Q: The target is a DUF1638 domain-containing protein from Moorella.

Target sequence: MADLKFICCSVLAGEIKKVLNDLHLKADLSCLTPGLHVDNRKLEQKLVPALEDCCSKNPVLIYGSQCHPEMKTWQRKYNFRQPEEPDCIGILLGQERREQFSREARTFYLTPGWLQHWKEIFEENLGWDKTEAHLNFGRYERILFLDSGISTVDEEKLLEFFDYTGVPIEIRPVGLNHITNLIQKLIQYK

Starting minibinder: RELEYRSRGKFLMIEVEDPEDGPVEIAARKFRRDGRLVVQLMYRGRRVEVEARDEDEAVRLIAEAI

Backbone model:
Amino acid sequence: MADLKFICCSVLAGEIKKVLNDLHLKADLSCLTPGLHVDNRKLEQKLVPALEDCCSKNPVLIYGSQCHPEMKTWQRKYNFRQPEEPDCIGILLGQERREQFSREARTFYLTPGWLQHWKEIFEENLGWDKTEAHLNFGRYERILFLDSGISTVDEEKLLEFFDYTGVPIEIRPVGLNHITNLIQKLIQYK
Amino acid sequence: RELEYRSRGKFLMIEVEDPEDGPVEIAARKFRRDGRLVVQLMYRGRRVEVEARDEDEAVRLIAEAI
């Protein structure tokens, strides 16, 4: 019996679990610490051992193709399947919608998983206080919360993040159609 | 058209019917300045700021601006 093996950022874990359940797929899902995209060294330190542990299973890696400069080198070495989308937001939205939103305004994207983990990512791992958050987020004109529908929007936590960053927020329903189609293609792709 | 909203401390949560995505919510910041209510938000790349006597008037002005 061949078991599907997935490796993903825990930011998208809820969406991926929902898709796997809806497709009735039995899969082993390894979720890595959220926010690794902001630190290439930390991402490598977590991802490479995970790939070494399961590369013989030809895993599906749900990370953007540009999440790390060594991603192509690792693909040749560890033999995994991955999306063509450059980042995790493109994986959720599709690249066309991501580019449309980004042309509209300089956007920081937020998913339910990001929202659940923002204190861990920014306060704990990066050590940013509110002043540092205001400085670092000052380049963004908006935060776009991508409501995938996997859970009720945590409005209190969202408003805490607004206060922390000083950046105004739009909440948009996005659904799961793109990531569902993407996962179906990756499973079939050999 | 009149927008639905709810007050949440330093914020207004405003519902907007978006031509592409249907119902969208905006978290707007509110504060008092010289006795007037100021509400600030971003929608579809446009910054909106209004001054009003109260939240009902502010949201009506926002509806006109967006």
């Amino acid at each position: 019996m061949a078991d599907l093996k997935f490796i993903c950022c825990s930011v998208l874990a809820g969406e991926i679990k929902k898709v796997l359940n809806d497709l009735h797929l039995k899969a082993d899902l390894s979720c890595l610490t959220p926010g690794l995209h902001v630190d290439n060294r930390k991402l490598e330190q977590k991802l490479v051992p995970a790939l070494e542990d399961c590369c013989s299973k030809n895993p599906v890696l749900i990370y953007g193709s540009q999440c790390h400069p060594e991603m192509k080198t690792w693909q040749r070495k560890y033999n995994f399947r991955q999306p063509e989308e450059p980042d995790c937001i493109g994986i959720l939205l599709g690249q066309e919608r991501r580019e449309q939103f980004s042309r509209e305004a300089r956007t920081f994207y937020l998913t339910p998983g990001w929202l659940q983990h923002w204190k861990e990512i920014f306060e704990e791992n990066l050590g940013w206080d509110k002043t540092e958050a205001h400085l670092n987020f000052g380049r963004y004109e908006r935060i776009l919360f991508l409501d995938s529908g996997i859970s009720t929007v945590d409005e209190e936590k969202l408003l805490e993040f607004f206060d922390y960053t000083g950046v105004p927020i739009e909440i948009r329903p996005v659904g799961l159609n793109h990531i569902t189609n993407l996962i179906q293609k990756l499973i079939q792709y050999k | 058209r009149e927008l639905e909203y709810r007050s949440r401390g330093k914020f207004l949560m405003i519902e907007v019917e978006d031509p592409e995505d249907g119902p969208v919510e905006i978290a707007a910041r509110k504060f008092r300045r010289d006795g007037r209510l100021v509400v600030q938000l971003m929608y579809r790349g446009r910054r909106v700021e209004v001054e009003a006597r109260d939240e009902d008037e502010a949201v009506r002005l926002i509806a006109e601006a967006i």

A: All structures and binding changes here are computed predictions, not measurements.

Q: What does M13P do, in the binder's second strand?

A: Met13 rests against the target's helical residues Glu155 and Leu159. With proline, predicted binding is far weaker than for the starting design, and no reliable bound arrangement emerges. Proline probably both sacrifices that packing and disturbs the strand, since it lacks a backbone amide hydrogen.

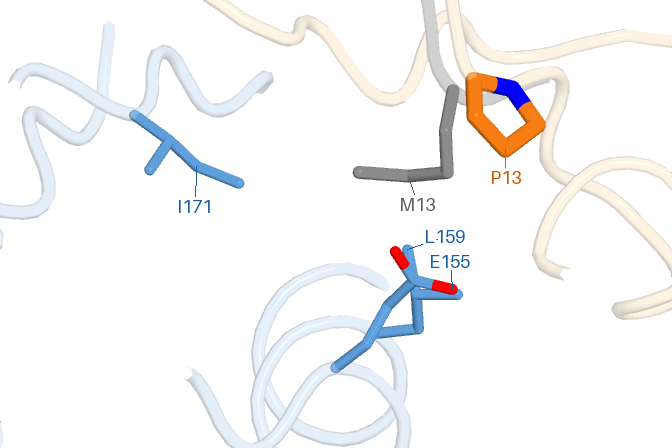
M13P is overlaid on the earlier pose, with the old side chain gray, the new one orange, and target residues Glu155, Leu159 and Ile171 blue. Throughout, dashed lines are the polar contacts of just the one model drawn; the text counts only contacts that most of the models share.

Q: And E20R, in a binder loop?

A: Glu20 hydrogen-bonds to the target's Gln100. Predicted binding is essentially unchanged, so the starting design remains the running best. Arginine keeps that bond but brings a positive charge near the target's Arg97, suggesting that charge matters little here.

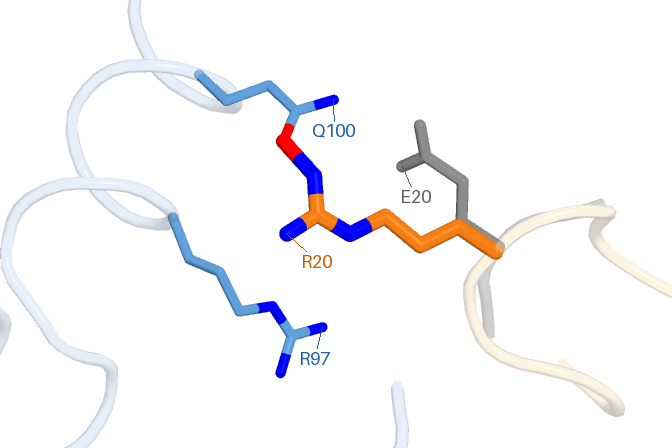
E20R is shown with target residues Arg97 and Gln100.

Q: What about R8S, in the first strand?

A: Arg8 lies against the target's Glu155 and Leu159, forming a salt bridge with the glutamate. Serine makes predicted binding much weaker, and the binder's placement becomes uncertain. A short, neutral side chain likely replaces neither the reach nor the charge.

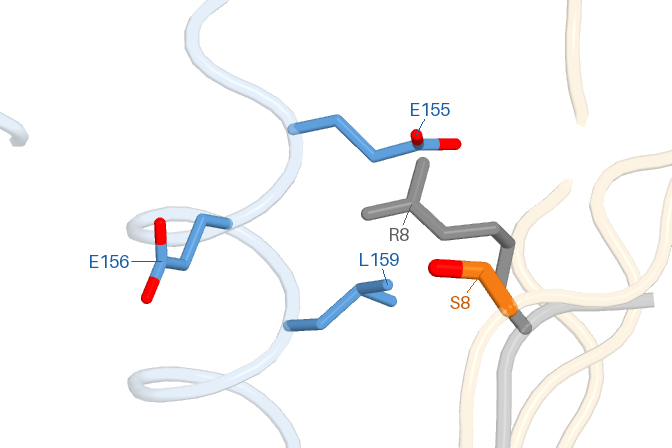
R8S appears beside target residues Glu155, Glu156 and Leu159.

Q: How does A27R fare, in the third strand?

A: Ala27 touches the target's Phe162 and shares a backbone hydrogen bond with its Ile169. Predicted binding is far weaker, with no dependable complex to inspect. Arginine may be too bulky where the two backbones meet.

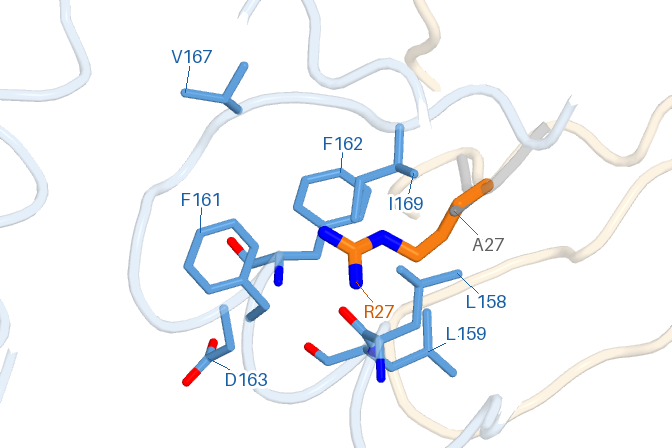
A27R is overlaid on the earlier pose among target residues Leu158, Leu159, Phe161, Phe162, Asp163, Val167 and Ile169.

Q: What happens with the loop substitution R44Y?

A: Arg44 packs against the target's Glu104 and pairs with its charge. It also makes a backbone hydrogen bond to target Glu170 and sits near the like-charged target Arg172. This candidate has much weaker predicted binding and no well-defined docking. Losing the salt bridge may outweigh any relief from repulsion.

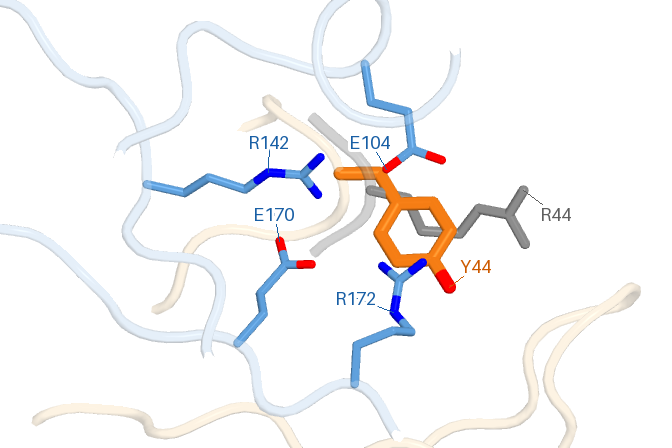
R44Y is shown with target residues Glu104, Arg142, Glu170 and Arg172.

Q: And R44W, at the same position?

A: Tryptophan replaces the same partner of the target's Glu104. Again predicted binding is far weaker, and the new contacts cannot be trusted. Both results suggest that a flexible, positive side chain suits this spot better than a neutral aromatic one.

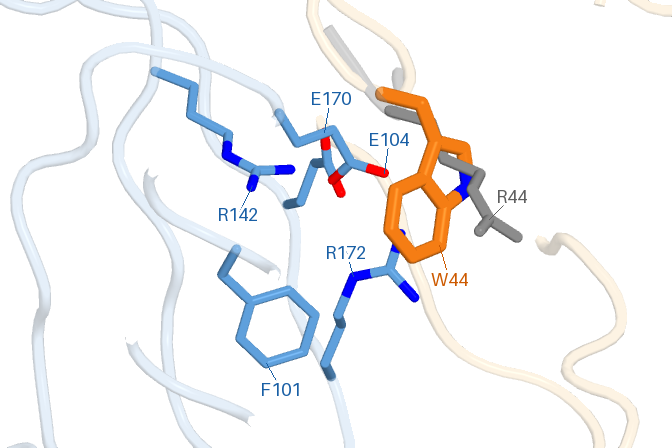
R44W is overlaid on the earlier pose near target residues Phe101, Glu104, Arg142, Glu170 and Arg172.

Q: What does V24M do, in the third strand?

A: Val24 leans on the target's Arg172. With methionine, predicted binding is weaker, even though it keeps that contact and also reaches target Glu170. Valine branches close to the backbone, which favors strands, so the more flexible methionine may support this one less well.

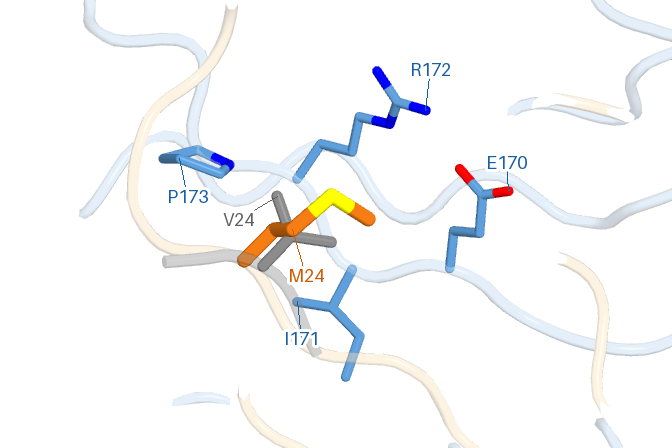
V24M appears with target residues Glu170, Ile171, Arg172 and Pro173.

Q: How about D21E, earlier in that strand?

A: Asp21 forms salt bridges with the target's Arg97 and Arg172. Predicted binding becomes much weaker. Glutamate still bridges to target Arg97, but only packs against target Arg172 and Phe101, and the binder's Asp18 also loses its bridge to that Arg172. The extra carbon apparently upsets a closely spaced charge network.

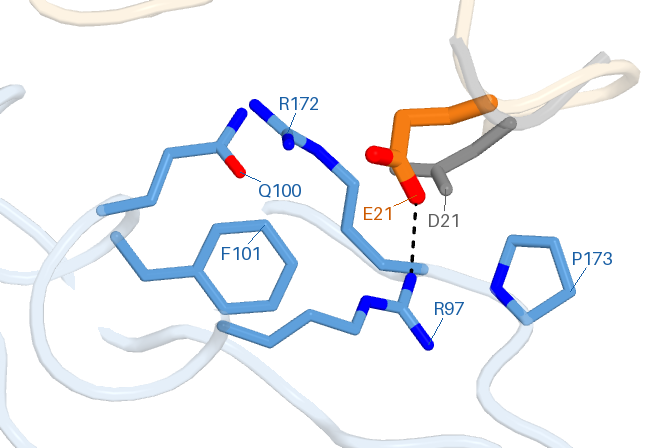
D21E is shown among target residues Arg97, Gln100, Phe101, Arg172 and Pro173.

Q: What comes of I26A+A27D?

A: In the third strand, Ile26 only grazes the target's Ile169, while Ala27 bonds to that residue's backbone and touches target Phe162. The pair gives weaker predicted binding. Asp27 keeps both contacts and Ala26 brushes target Ile169 and Glu170, but the binder's Arg8 stops packing against target Glu155. A charge beside an aromatic ring, lost bulk at position 26, or both could be responsible.

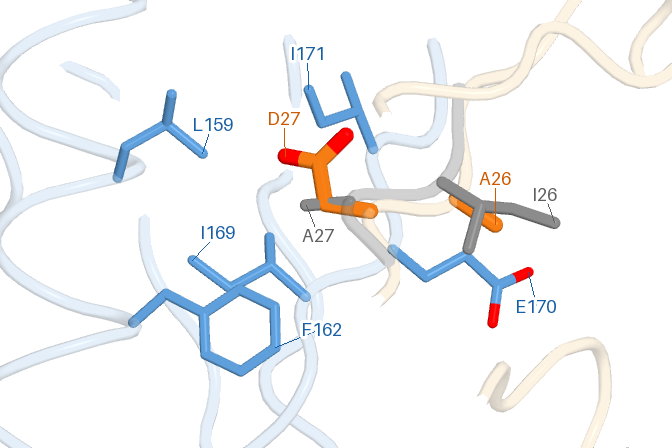
I26A+A27D appears with target residues Leu159, Phe162, Ile169, Glu170 and Ile171.

Q: And R36L, in the fourth strand?

A: Arg36 has no persistent contact with the target. Predicted binding is stronger, and this candidate becomes the running best. Leucine has no lasting contact either, so the interface does not explain the gain; an effect on the binder's own fold is possible.

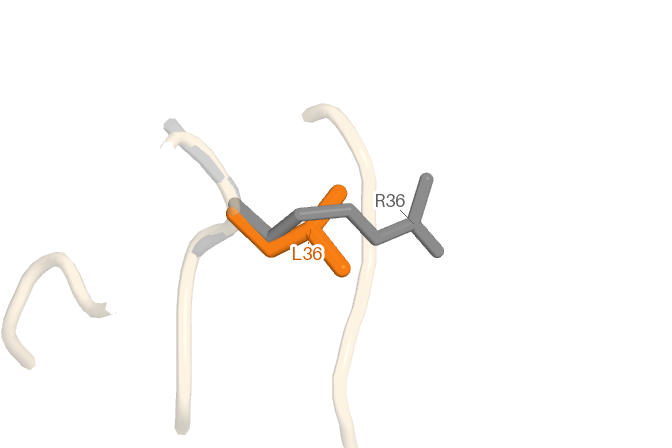
R36L is shown with no target residue close enough to draw.

Q: With R36L carried forward, what does A28R+R29F do?

A: Both third-strand residues meet the target's Phe162, Ala28 faintly and Arg29 more fully. Predicted binding is far weaker than for the running best, with no settled binding position. Crowding around that ring is plausible, but this pair alone cannot assign blame.

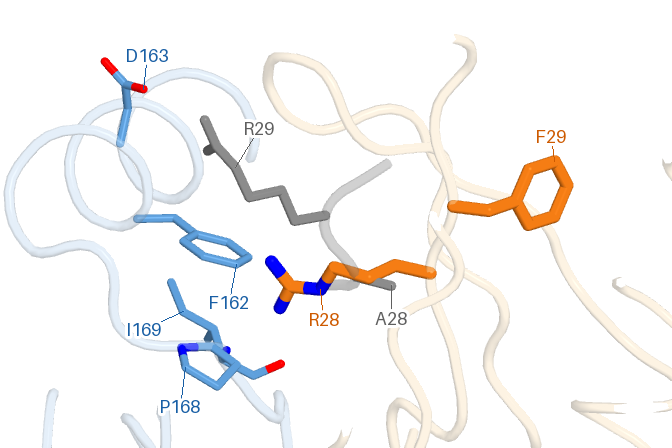
A28R+R29F is overlaid on the earlier pose beside target residues Phe162, Asp163, Pro168 and Ile169.

Q: What about E25D, in the same strand?

A: Glu25 packs against the target's Ile171, pairs with its backbone, and sits near the like-charged target Glu155. Predicted binding stays about level, so the substitution is not kept. Asp25 remains near that charge but loses both Ile171 contacts. Binder Ala27 loses its backbone bond, and binder Asp18 and Val24 release target Arg172. New packing may compensate: binder Asp21 and Val24 meet target Pro173, and binder Met42 meets target Arg142.

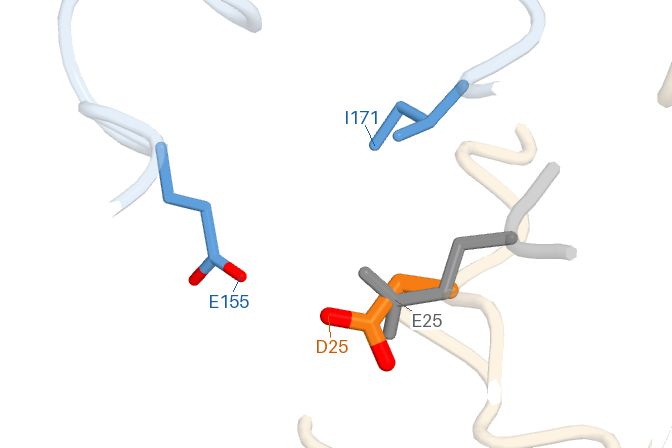
E25D is shown with target residues Glu155 and Ile171.

Q: What does R29F do by itself?

A: Arg29 lies against the target's Phe162. Phenylalanine leaves predicted binding much weaker and the complex poorly defined. This substitution could therefore account for the earlier pair's result, though A28R is not cleared. Arginine may offer an attraction between positive charge and aromatic ring that phenylalanine cannot.

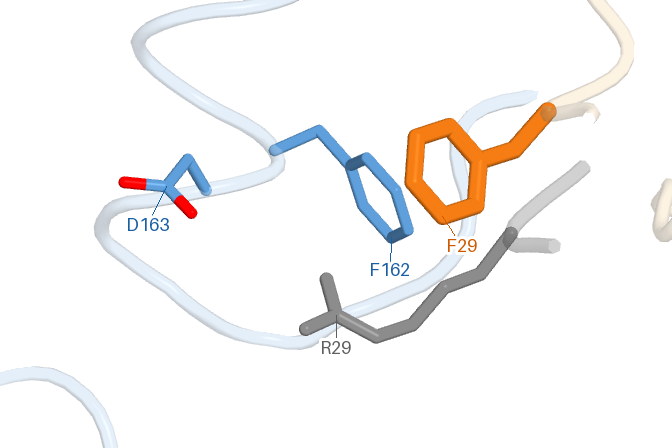
R29F appears beside target residues Phe162 and Asp163.

Q: How does I26L fare?

A: Ile26 makes only glancing contact with the target's Ile169. Leucine gives stronger predicted binding and joins R36L in the running best. It packs against target Glu170, probably because branching farther from the backbone puts its bulk within reach of that residue's carbon chain.

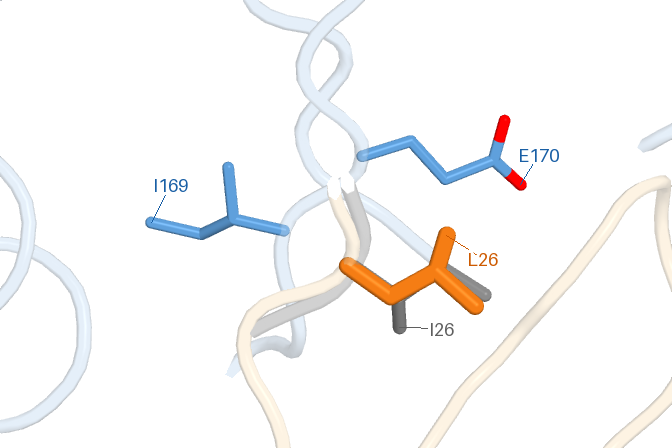
I26L is shown with target residues Ile169 and Glu170.

Q: And M13Y+G45V?

A: Met13 sits against the target's Glu155 and Leu159, while the binder's loop residue Gly45 skims target Glu104 and Ala105. Predicted binding is far weaker, and the binder cannot be placed reliably. Tyrosine might crowd the helix, or valine might strain a turn suited to glycine; their effects are not separated.

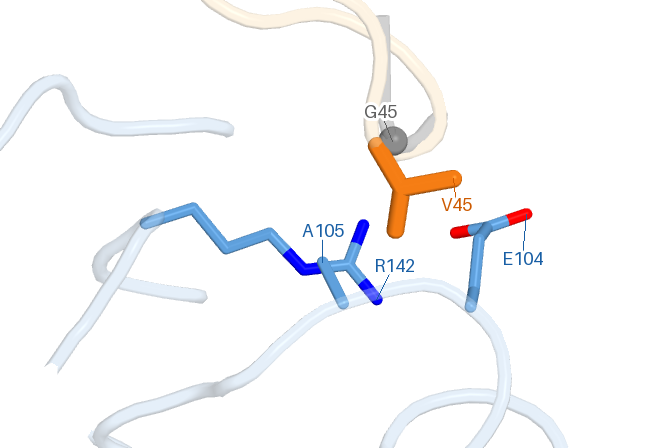
G45V is overlaid on the earlier pose near target residues Glu104, Ala105 and Arg142.

Q: What happens with V24I+M42H?

A: Val24 touches the target's Arg172, and Met42, in the binder's fourth strand, touches target Glu141 and Pro168. Predicted binding is stronger, so both substitutions are kept. Ile24 preserves valine's contact and its strand-favoring branching. His42 retains methionine's partners, adds packing against target Arg142 and hydrogen-bonds to target Glu170. A polar ring plausibly suits this charged patch, but neither substitution can be credited alone.

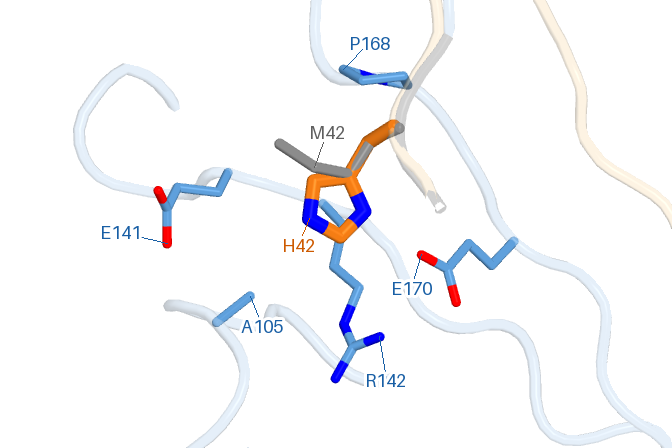
M42H appears among target residues Ala105, Glu141, Arg142, Pro168 and Glu170.

Q: Which design is best overall?

A: The one carrying V24I+I26L+R36L+M42H. Its predicted binding is far stronger than the starting design's, and its interface is modelled with confidence.

Final sequence: RELEYRSRGKFLMIEVEDPEDGPIELAARKFRRDGLLVVQLHYRGRRVEVEARDEDEAVRLIAEAI

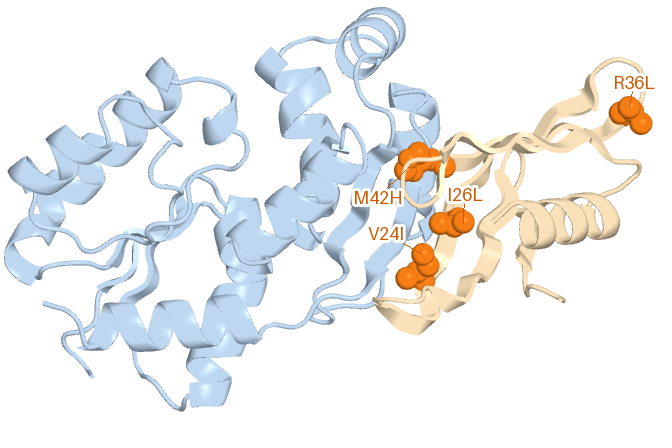
The whole final complex shows the target in pale blue and the binder in pale orange, with side chains that differ from the start as orange spheres.

Q: What does this target want from a binder?

A: The predictions favor a strand that pairs with the target's backbone at Ile169 and Ile171, here through binder Ala27 and Glu25, although aspartate at 25 is tolerated with rearranged contacts. Along it they favor valine or isoleucine at 24, leucine at 26, a small neutral residue at 27, and arginine at 29 against target Phe162.

On the target's helix, Glu155 and Leu159 appear to suit the long side chains of binder Arg8 and Met13. Elsewhere the predictions favor well-placed charges: the binder's short Asp21 between target Arg97 and Arg172, and its Arg44 beside target Glu104. Binder His42 is favored together with Ile24, as is Leu36 without any steady target contact.

The predictions argue against proline at binder position 13, serine at 8, glutamate at 21, methionine at 24, arginine at 27, and aromatic replacements for the arginines at 29 and 44.